A loop proline, flanked by glycine and histidine, marks the site on salivary protein 15 Ipac-1 of Ixodes pacificus where the starting antibody Fv sits. Tyrosine and histidine rings from the antibody gather around it, and lysines are scattered nearby.

Target: NVSATNKAGSSKNAKDTEGKKEILRFPRFIPNPKELATKLLDICKEHEKDSPSSYTAINDKHLDFKNCTFLCKHGPHKNVTLALPEETPCGPSGQTCADKSKCVGHIPGC

Starting Fv: VH: QVQLVQSGAEVKKPGASVKVSCKASGYTFTDYYMHWVRQAPGQGLEWMGYIDPDDDETNYHQNFKDRVTMTRDTSISTAYMELSRLRSDDTAVYYCARHPIYSDDKPGFDPWGQGTTVTVSS VL: DIVMSQSPSSLSASVGDRVTITCKSSQSLYSSSFKKNFLAWYQQKPGKSPKLLIYWASSRESGVPDRFSGSGSGTDFTLTISSLQPEDFATYYCQQSNKGVTFGQGTKLEIK

Predicted starting complex, target first:
Amino acid sequence: NVSATNKAGSSKNAKDTEGKKEILRFPRFIPNPKELATKLLDICKEHEKDSPSSYTAINDKHLDFKNCTFLCKHGPHKNVTLALPEETPCGPSGQTCADKSKCVGHIPGC
Amino acid sequence: QVQLVQSGAEVKKPGASVKVSCKASGYTFTDYYMHWVRQAPGQGLEWMGYIDPDDDETNYHQNFKDRVTMTRDTSISTAYMELSRLRSDDTAVYYCARHPIYSDDKPGFDPWGQGTTVTVSS
Amino acid sequence: DIVMSQSPSSLSASVGDRVTITCKSSQSLYSSSFKKNFLAWYQQKPGKSPKLLIYWASSRESGVPDRFSGSGSGTDFTLTISSLQPEDFATYYCQQSNKGVTFGQGTKLEIK
């Protein structure tokens, strides 16, 4: 149910809403982008689990594979930066967020 | 120095649309949610919805979702609220108000715009 | 929607009085994830936009006199003005932002 791509100038969210999920722009070293997006949304929901029917989204502008963080969007004043899972790839040579000192991330336009 | 300046008063007939602008200055426009709140004469505050100017995501209160459109132009740091199919009970002052995105910021709506009076009469 | 009920709807008081305004929500405004109550108080004078007084239920906004204080947690909240001044005659609104946004109906504070 992912229906949109984001080309330039605008960030896009992946949302856990019925009927629509935006495609995030992940670096090529991420082998299964949809699986990662789902995992990150689940982490966001677990973090804010005591709020009923909460809005939950992640944003490709704030995915940081160099520092291994991502932004959980829950709405005004509830957005929070969380850690990417340790197994998350963070570079093209087998680097993972288990050792952030080895991460190279993705540099757009390089 | 943080400021929200809204467009001027409007007089409309039932069935028309109105578009109110809210120009932000003194802060990074895309770092804060913009909310819209209205107040009918002698009445309390009624929340209409918000836009995240960073990604154009909106959330509208159910009472307005069929008639309201919130947009923004980041190149001029301006948010817009358009209300269509106006009725006489849409007569109100319409406010924009800034709200932090992140949980480690001070919450609450601050600042508010000066308000835009919209009068709907036959 | 979370319903916000203020009490009283209006109040007459004299300069120097201690004033208490209450706000009740239909659902808890406390988030254990953020360890905060998502409750704010605003002051609005006639013909003016609202002004933020209190956030997180009890934190005073910069520039707000210390005679204004907020207290409470969960569903029951209080705004107190310890010694009323002439400039405090206004309408006061509570606001929840835990799920969407809802304002209380307002409390009009008038000079006696």
């Amino acid at each position: 149910n992912v229906s949109a791509t984001n080309k330039a100038g605008s960030s896009k969210n992946a949302k856990d809403t019925e009927g629509k999920k935006e495609i995030l722009r992940f670096p090529r070293f991420i082998p299964n982008p949809k699986e990662l997006a789902t995992k990150l949304l689940d982490i966001c929901k677990e973090h804010e689990k005591d709020s009923p029917s909460s809005y939950t989204a992640i944003n490709d502008k704030h995915l940081d594979f160099k520092n291994c963080t991502f932004l959980c969007k829950h709405g005004p004043h509830k957005n929070v930066t969380l850690a990417l899972p340790e197994e998350t790839p963070c570079g093209p040579s087998g680097q993972t967020c288990a050792d952030k000192s080895k991460c190279v991330g993705h540099i757009p336009g390089c | 120095q943080v400021q929200l300046v809204q467009s001027g008063a409007e007089v409309k007939k039932p069935g028309a649309s109105v578009k109110v602008s809210c120009k932000a200055s003194g802060y990074t426009f895309t770092d804060y949610y913009m909310h819209w709140v209205r107040q009918a004469p002698g009445q309390g505050l009624e929340w209409m919805g918000y836009i995240d100017p960073d990604d154009d995501e909106t959330n509208y209160h159910q009472n307005f979702k069929d008639r309201v459109t919130m947009t923004r132009d980041t190149s001029i740091s301006t948010a817009y609220m358009e209300l269509s199919r106006l009725r006489s009970d849409d007569t109100a002052v319409y406010y924009c108000a800034r709200h932090p995105i992140y949980s480690d910021d001070k919450p609450g709506f601050d600042p508010w715009g000066q308000g835009t009076t919209v009068t709907v009469s036959s | 929607d979370i319903v916000m009920s203020q009490s009283p709807s209006s109040l007459s008081a004299s300069v120097g009085d201690r004033v208490t305004i209450t706000c009740k929500s239909s659902q808890s405004l406390y988030s254990s994830s953020f360890k905060k109550n998502f409750l704010a108080w605003y002051q609005q004078k006639p013909g003016k936009s609202p002004k933020l007084l209190i956030y997180w239920a009890s934190s005073r906004e910069s520039g707000v006199p210390d005679r204004f204080s907020g207290s409470g947690s969960g569903t029951d909240f209080t705004l107190t003005i310890s010694s009323l001044q002439p400039e405090d005659f206004a309408t006061y609104y509570c606001q929840q932002s835990n799920k969407g946004v809802t304002f209380g109906q307002g409390t009009k504070l008038e000079i006696k």

All structures and outcomes here are model predictions, and experiments might show otherwise. Antibody residues are marked HC (heavy chain) or LC (light chain), and unmarked residues, such as that proline, Pro76, belong to the target. Numbering is sequential along each chain.

## Trial 1

HC I101H, HC S103N, HC P107Y and LC F34W together make little difference to the calculation relative to the start. LC Trp34 hydrogen-bonds to Glu48 and reaches Val80, but HC Asn103 gives up serine's bonds to Asn79, and HC Glu57 loses its salt bridge to Lys15. Gains and losses may cancel, and the starting design stays.

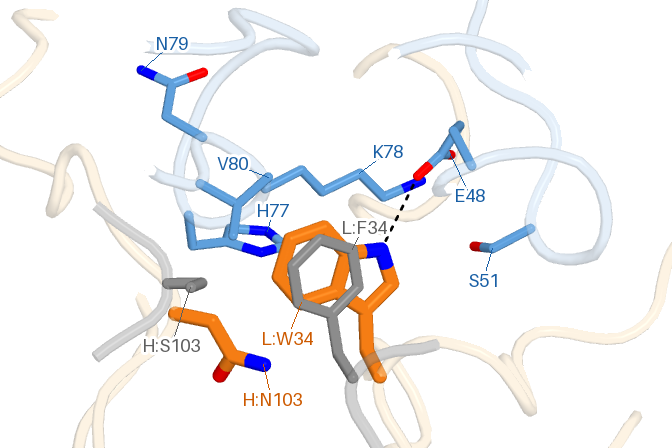
LC F34W and HC S103N near Glu48, Lys78 and Asn79, with old side chains gray, new ones orange and target residues blue. The close-ups each come from a single predicted structure, whose polar contacts are dashed; some don't hold up in repeat predictions, and the text doesn't count them.

## Trial 2

The combination of HC Y33F, HC D105T and LC S33I is strongly disfavored. Beforehand, HC Tyr33 hydrogen-bonds to Asn79, the HC Asp105 backbone to His77, and LC Ser33 to His47 and Glu48. The variant cannot be placed reliably, so its contacts are unknown.

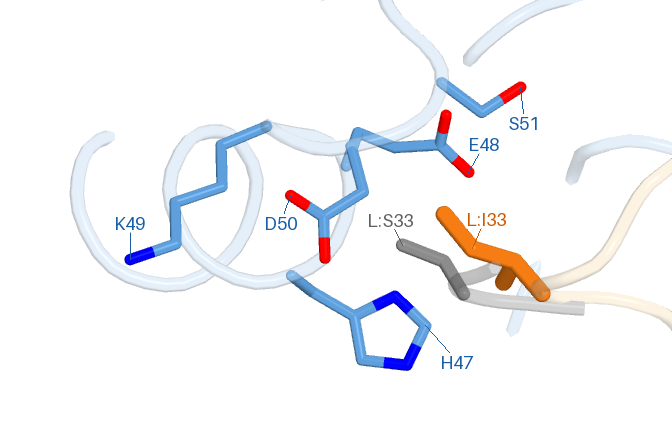
LC S33I beside the stretch from His47 to Ser51.

## Trial 3

Alone, HC Y33F is strongly disfavored by the calculation and yields no dependable complex. Phenylalanine retains the ring that lay against Gly75 and Pro76 but lacks the hydroxyl that bonded to Asn79, suggesting that this bond matters. This edit could suffice to explain trial 2.

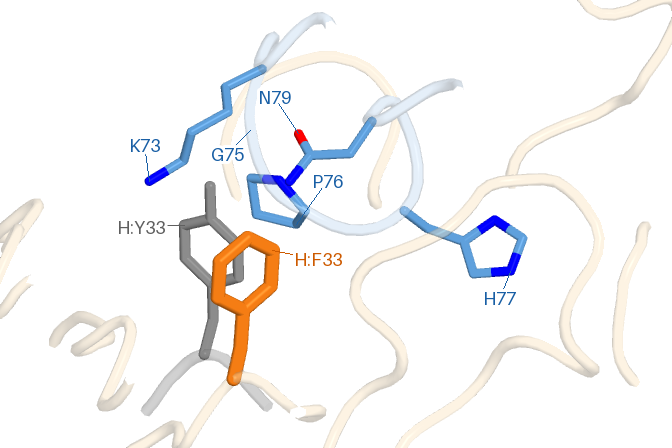
HC Y33F with Gly75, Pro76 and Asn79.

## Trial 4

HC D52E, HC E57Y and LC S31K are heavily disfavored as a group. The original HC Asp52 and HC Glu57 form salt bridges with Lys73 and Lys15, whereas LC Ser31 only grazes the target. Disturbed charge pairing is a plausible cause, but the new arrangement is too uncertain to tell.

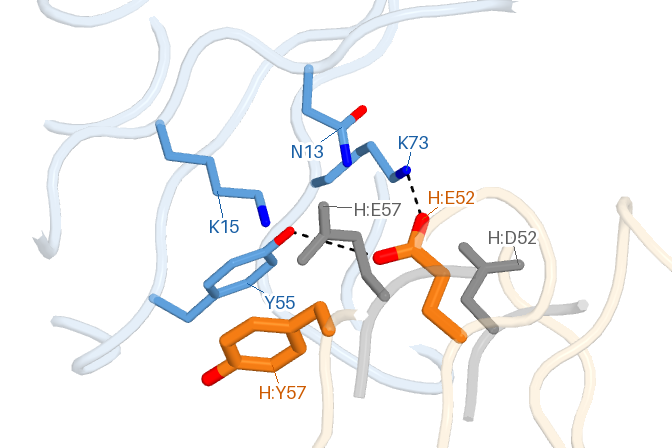
HC E57Y and HC D52E near Lys15 and Lys73.

## Trial 5

With HC P100T, HC S103L, HC P107T and LC S32D, the design is disfavored and its placement is uncertain. Both prolines had rested against His77, HC Ser103 had bonded to Asn79, and LC Ser32 to Asp50. A looser CDR-H3 or repulsion between the aspartates could contribute.

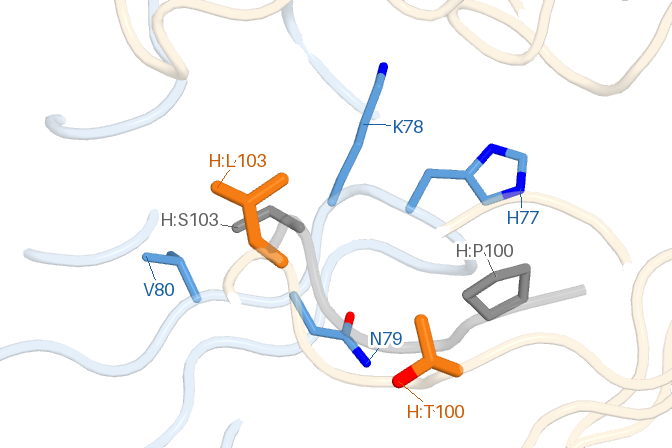
HC S103L and HC P100T alongside His77, Lys78 and Asn79.

## Trial 6

HC E57Y by itself is disfavored, though less than the trial 4 combination. Neutral, bulky tyrosine cannot reproduce glutamate's salt bridge to Lys15. Without a trustworthy structure, lost charge and added size cannot be told apart.

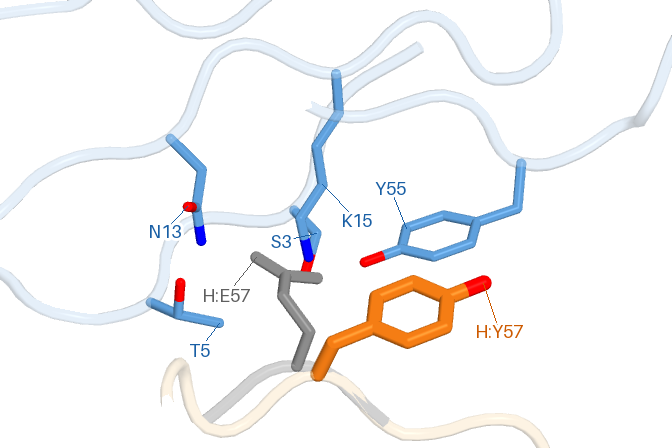
HC E57Y near Asn13, Lys15 and Tyr55.

## Trial 7

HC I101P is favored by the calculation and is carried forward. Isoleucine's packing against Asn79 goes, but the backbone bonds to His77 and Asn79 persist and now extend to Lys78. Proline may hold CDR-H3 in a shape that suits this backbone pairing.

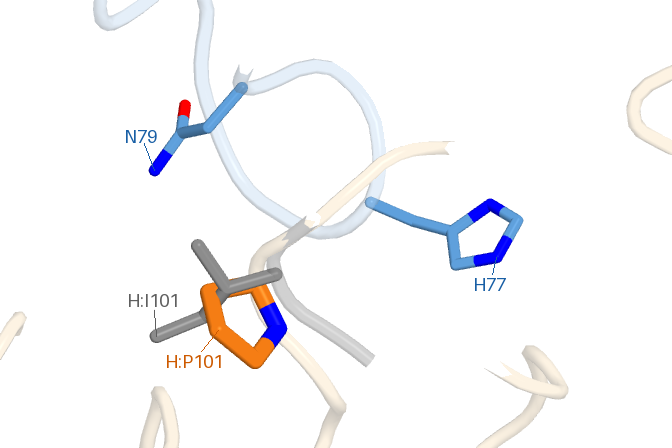
HC I101P with His77 and Asn79.

## Trial 8

Adding HC D54Y, HC S103P and LC N98F to the best design so far is strongly disfavored. HC Tyr54 forfeits the Lys61 salt bridge, HC Pro103 trades a backbone bond to Asn79 for packing, and LC Phe98 loses the side-chain bond to Lys78. The antibody shifts, and CDR-H3 loses backbone bonds to His77. No single edit can be blamed.

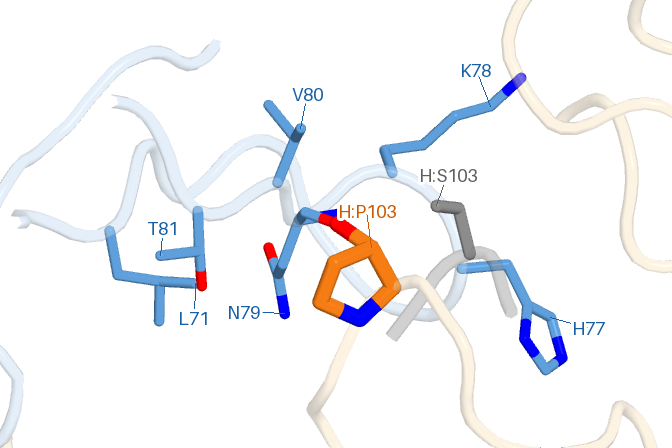
HC S103P near Leu71, Asn79 and Val80.

## Trial 9

The set HC Y50I, HC D54N, HC Y102S and LC S33H is sharply disfavored, leaving no credible placement. It removes aromatic rings that lay against Pro76, Leu71 and Asn79, the charge paired with Lys61, and a hydroxyl bonded to the His47 backbone. Any of these losses may matter.

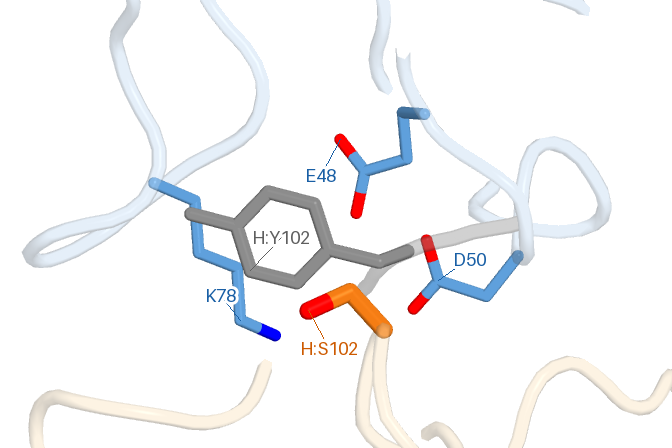
HC Y102S with Glu48, Asp50 and Lys78, the old binder overlaid on the new pose.

## Trial 10

Taken singly, HC D54Y is disfavored. Aspartate had a salt bridge to Lys61 and a hydrogen bond to His62. Tyrosine lies against both and hydrogen-bonds to Lys61, while neighbouring HC Asp55 loses its bond to Asn59. In this setting, the new packing apparently does not repay the polar losses.

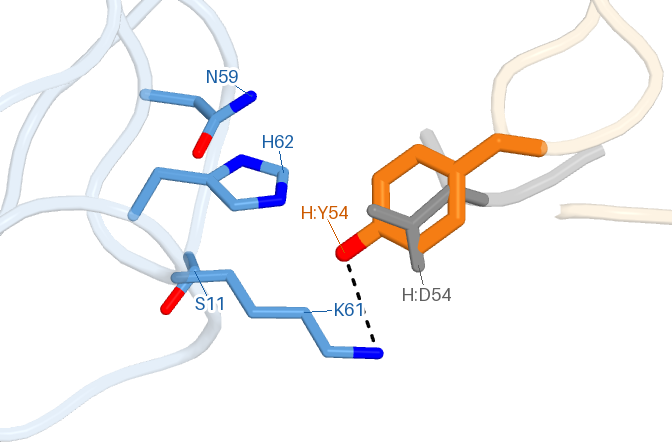
HC D54Y beside Asn59, Lys61 and His62.

## Trial 11

HC D54Y, HC H99T, HC P101I and LC S33Q are favored together and give the best design so far, undoing the trial 7 edit. The antibody shifts, with HC Tyr54 now against Lys12, Asn59 and Lys61 and hydrogen-bonded to Asp60. Lys61 finds new partners in HC Thr30 and HC Asp31, the latter through a salt bridge. HC Thr99 keeps contact with His77 and LC Gln33 bonds to the Lys49 backbone, although CDR-H3 loses some backbone pairing.

Since HC D54Y alone is disfavored, its effect seems to depend on the accompanying edits. The replacement salt bridge cannot be the whole explanation, because it also appears in trial 8.

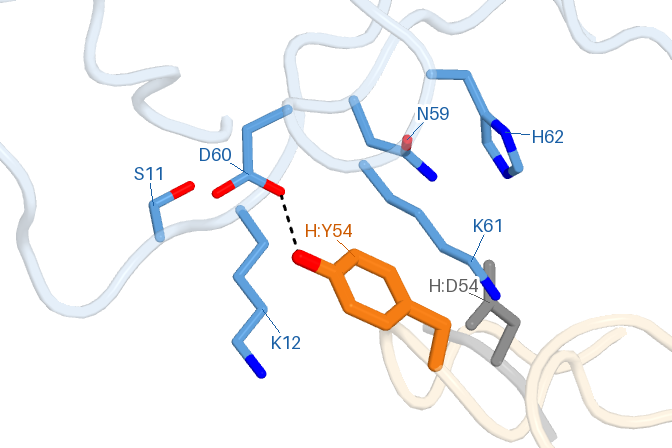
HC D54Y among Lys12, Asn59, Asp60 and Lys61.

## Trial 12

The reversions HC Y54D, HC T99H and LC Q33S, joined by LC N98L, are strongly disfavored and give no reliable complex. Besides undoing the previous gain, they remove the LC Asn98 amide that bonds to Lys78. Both hydrophobic replacements at that position occur in strongly disfavored sets, but neither is tested alone.

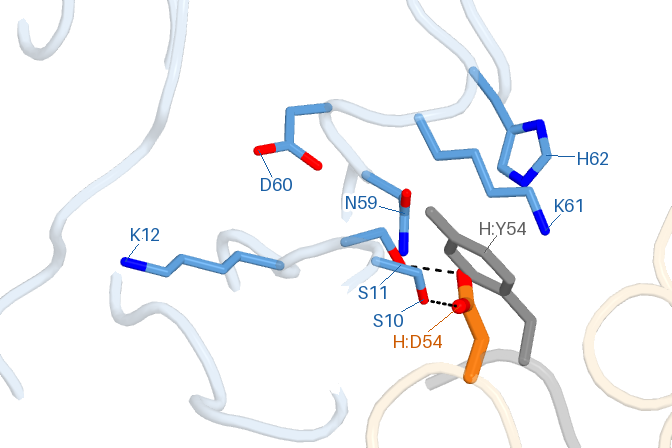
HC Y54D near Lys12, Asp60 and Lys61.

## Trial 13

For HC S103P, LC K35N and LC V101L, the calculation favors the variant, and all are kept. HC Pro103 exchanges serine's hydrogen bond to Asn79 for packing against Leu71, Asn79 and Val80, a partly nonpolar patch suited to its ring. LC Leu101 just brushes Pro76, and LC Asn35 has no lasting contact. The proline is a plausible contributor, though it is never isolated and also belongs to the disfavored trial 8 set.

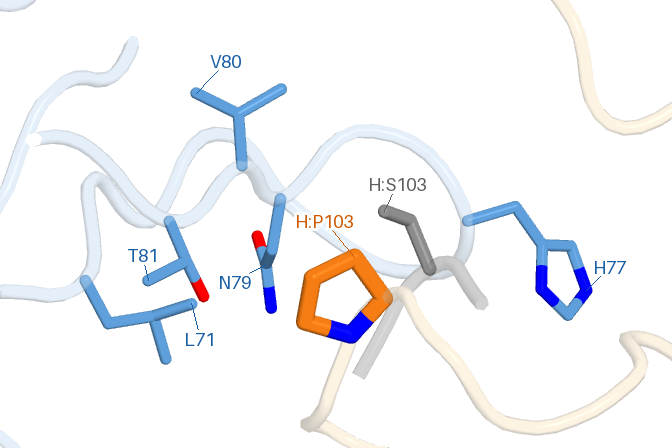
HC S103P with Leu71, Asn79 and Val80.

## Trial 14

HC H35L, HC D52W, HC I101S and LC Q33R leave the design about level and are not retained. In a shifted complex, HC Trp52 swaps the Lys73 salt bridge for packing against His62, Leu71 and Lys73, and LC Arg33 pairs with Glu48. Losing the contacts of HC His35 with Pro76 and HC Asp31 with Lys61 may offset these additions.

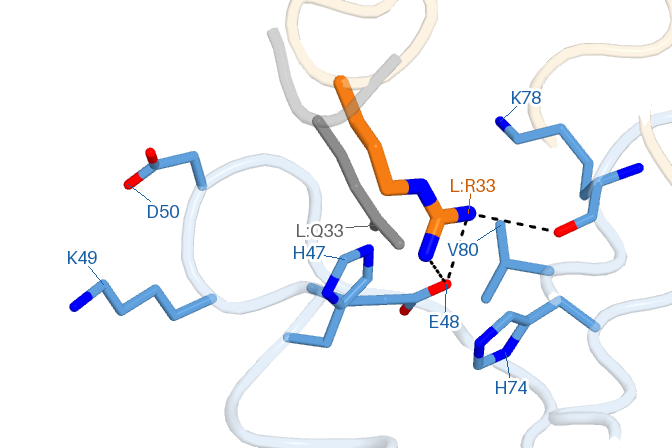
LC Q33R near His47, Glu48, Lys78 and Val80.

## Trial 15

HC Y33W is disfavored by the calculation. The larger ring still covers Gly75 and Pro76 and also touches Lys73 and Asn79, but the hydrogen bond to Asn79 is gone. As with phenylalanine, aromatic packing appears not to substitute for tyrosine's hydroxyl.

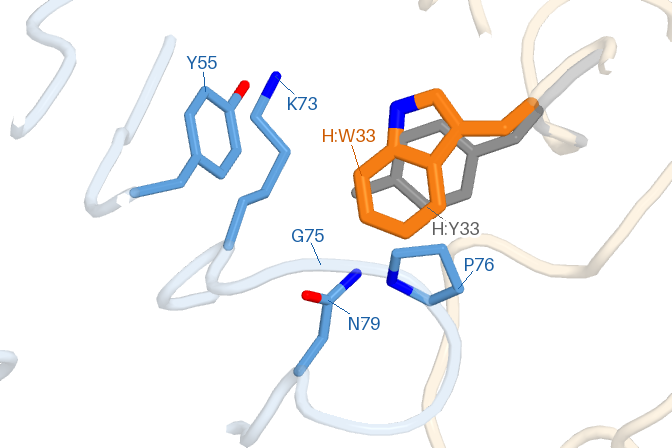
HC Y33W with Lys73, Gly75, Pro76 and Asn79, the old binder overlaid on the new pose.

## Trial 16

LC Q33T is neither favored nor disfavored, so glutamine stays. In the best design so far it only skims the target, while threonine bonds to the Lys49 backbone. That bond seems to add little.

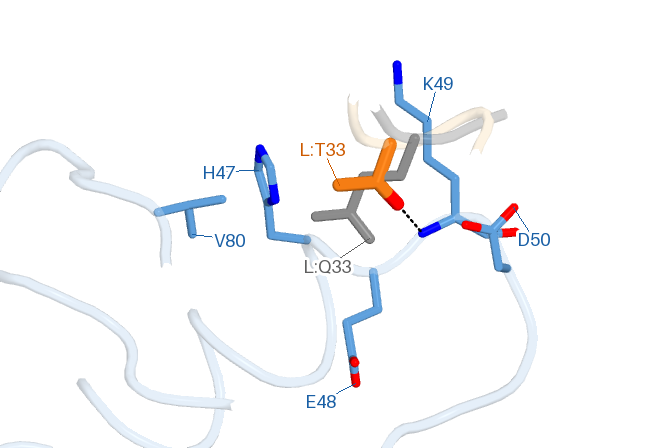
LC Q33T beside Glu48, Lys49 and Asp50.

## Trial 17

Combining HC H35I, HC E57S and HC P107H brings no clear change, and the edits are dropped. HC Ile35 and HC His107 preserve packing against Pro76 and His77, respectively. HC Ser57 replaces the Lys15 salt bridge with a hydrogen bond to Tyr55, which hints that lost charge is not the whole story in trial 6.

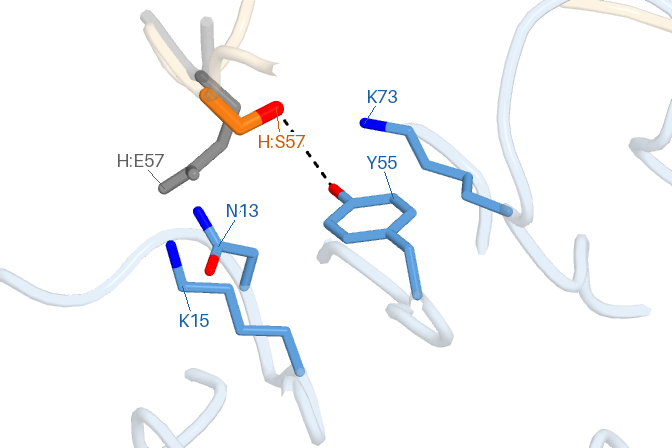
HC E57S near Lys15 and Tyr55.

## The resulting design

The overall best comes from trial 13 and is strongly favored over the start, with a confidently predicted interface. It carries HC D54Y, HC H99T, HC S103P, LC S33Q, LC K35N and LC V101L.

Final Fv: VH: QVQLVQSGAEVKKPGASVKVSCKASGYTFTDYYMHWVRQAPGQGLEWMGYIDPYDDETNYHQNFKDRVTMTRDTSISTAYMELSRLRSDDTAVYYCARTPIYPDDKPGFDPWGQGTTVTVSS VL: DIVMSQSPSSLSASVGDRVTITCKSSQSLYSSQFNKNFLAWYQQKPGKSPKLLIYWASSRESGVPDRFSGSGSGTDFTLTISSLQPEDFATYYCQQSNKGLTFGQGTKLEIK

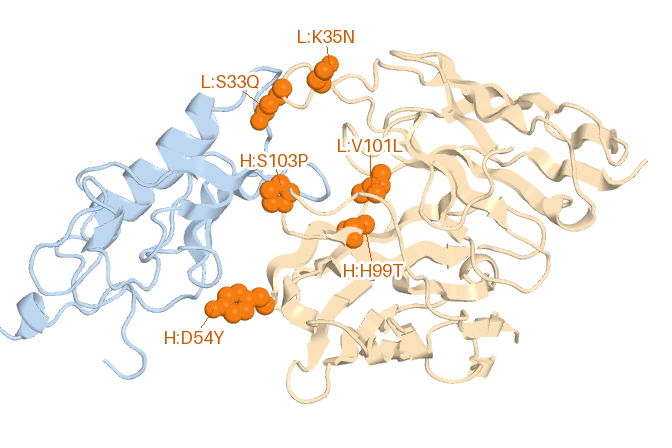
The whole final complex, with the target pale blue, the binder pale orange and side chains that differ from the start as orange spheres.

## What the target wants

The predictions most clearly favor tyrosine at HC 33, with its ring against Gly75 and Pro76 and its hydroxyl bonded to Asn79. HC His35 and HC Tyr50 complete the packing around Pro76. In the preferred design, compact HC Thr99 and HC Pro107 meet His77, HC Pro103 covers Leu71 and Val80, and Lys78 is held by LC Phe34, LC Phe38 and the amide of LC Asn98.

The same design answers other lysines with acids: HC Asp31 for Lys61, HC Asp52 and HC Asp55 for Lys73, and HC Glu57 for Lys15. Some of these pairs can be traded for other contacts in combined edits, and LC 33 accepts several polar side chains. Tyrosine at HC 54 is favored only in company, with the antibody repositioned.

The predictions argue against phenylalanine or tryptophan at HC 33 and against lone acid-to-tyrosine edits at HC 54 or HC 57. On weaker evidence, they also disfavor hydrophobic residues at LC 98.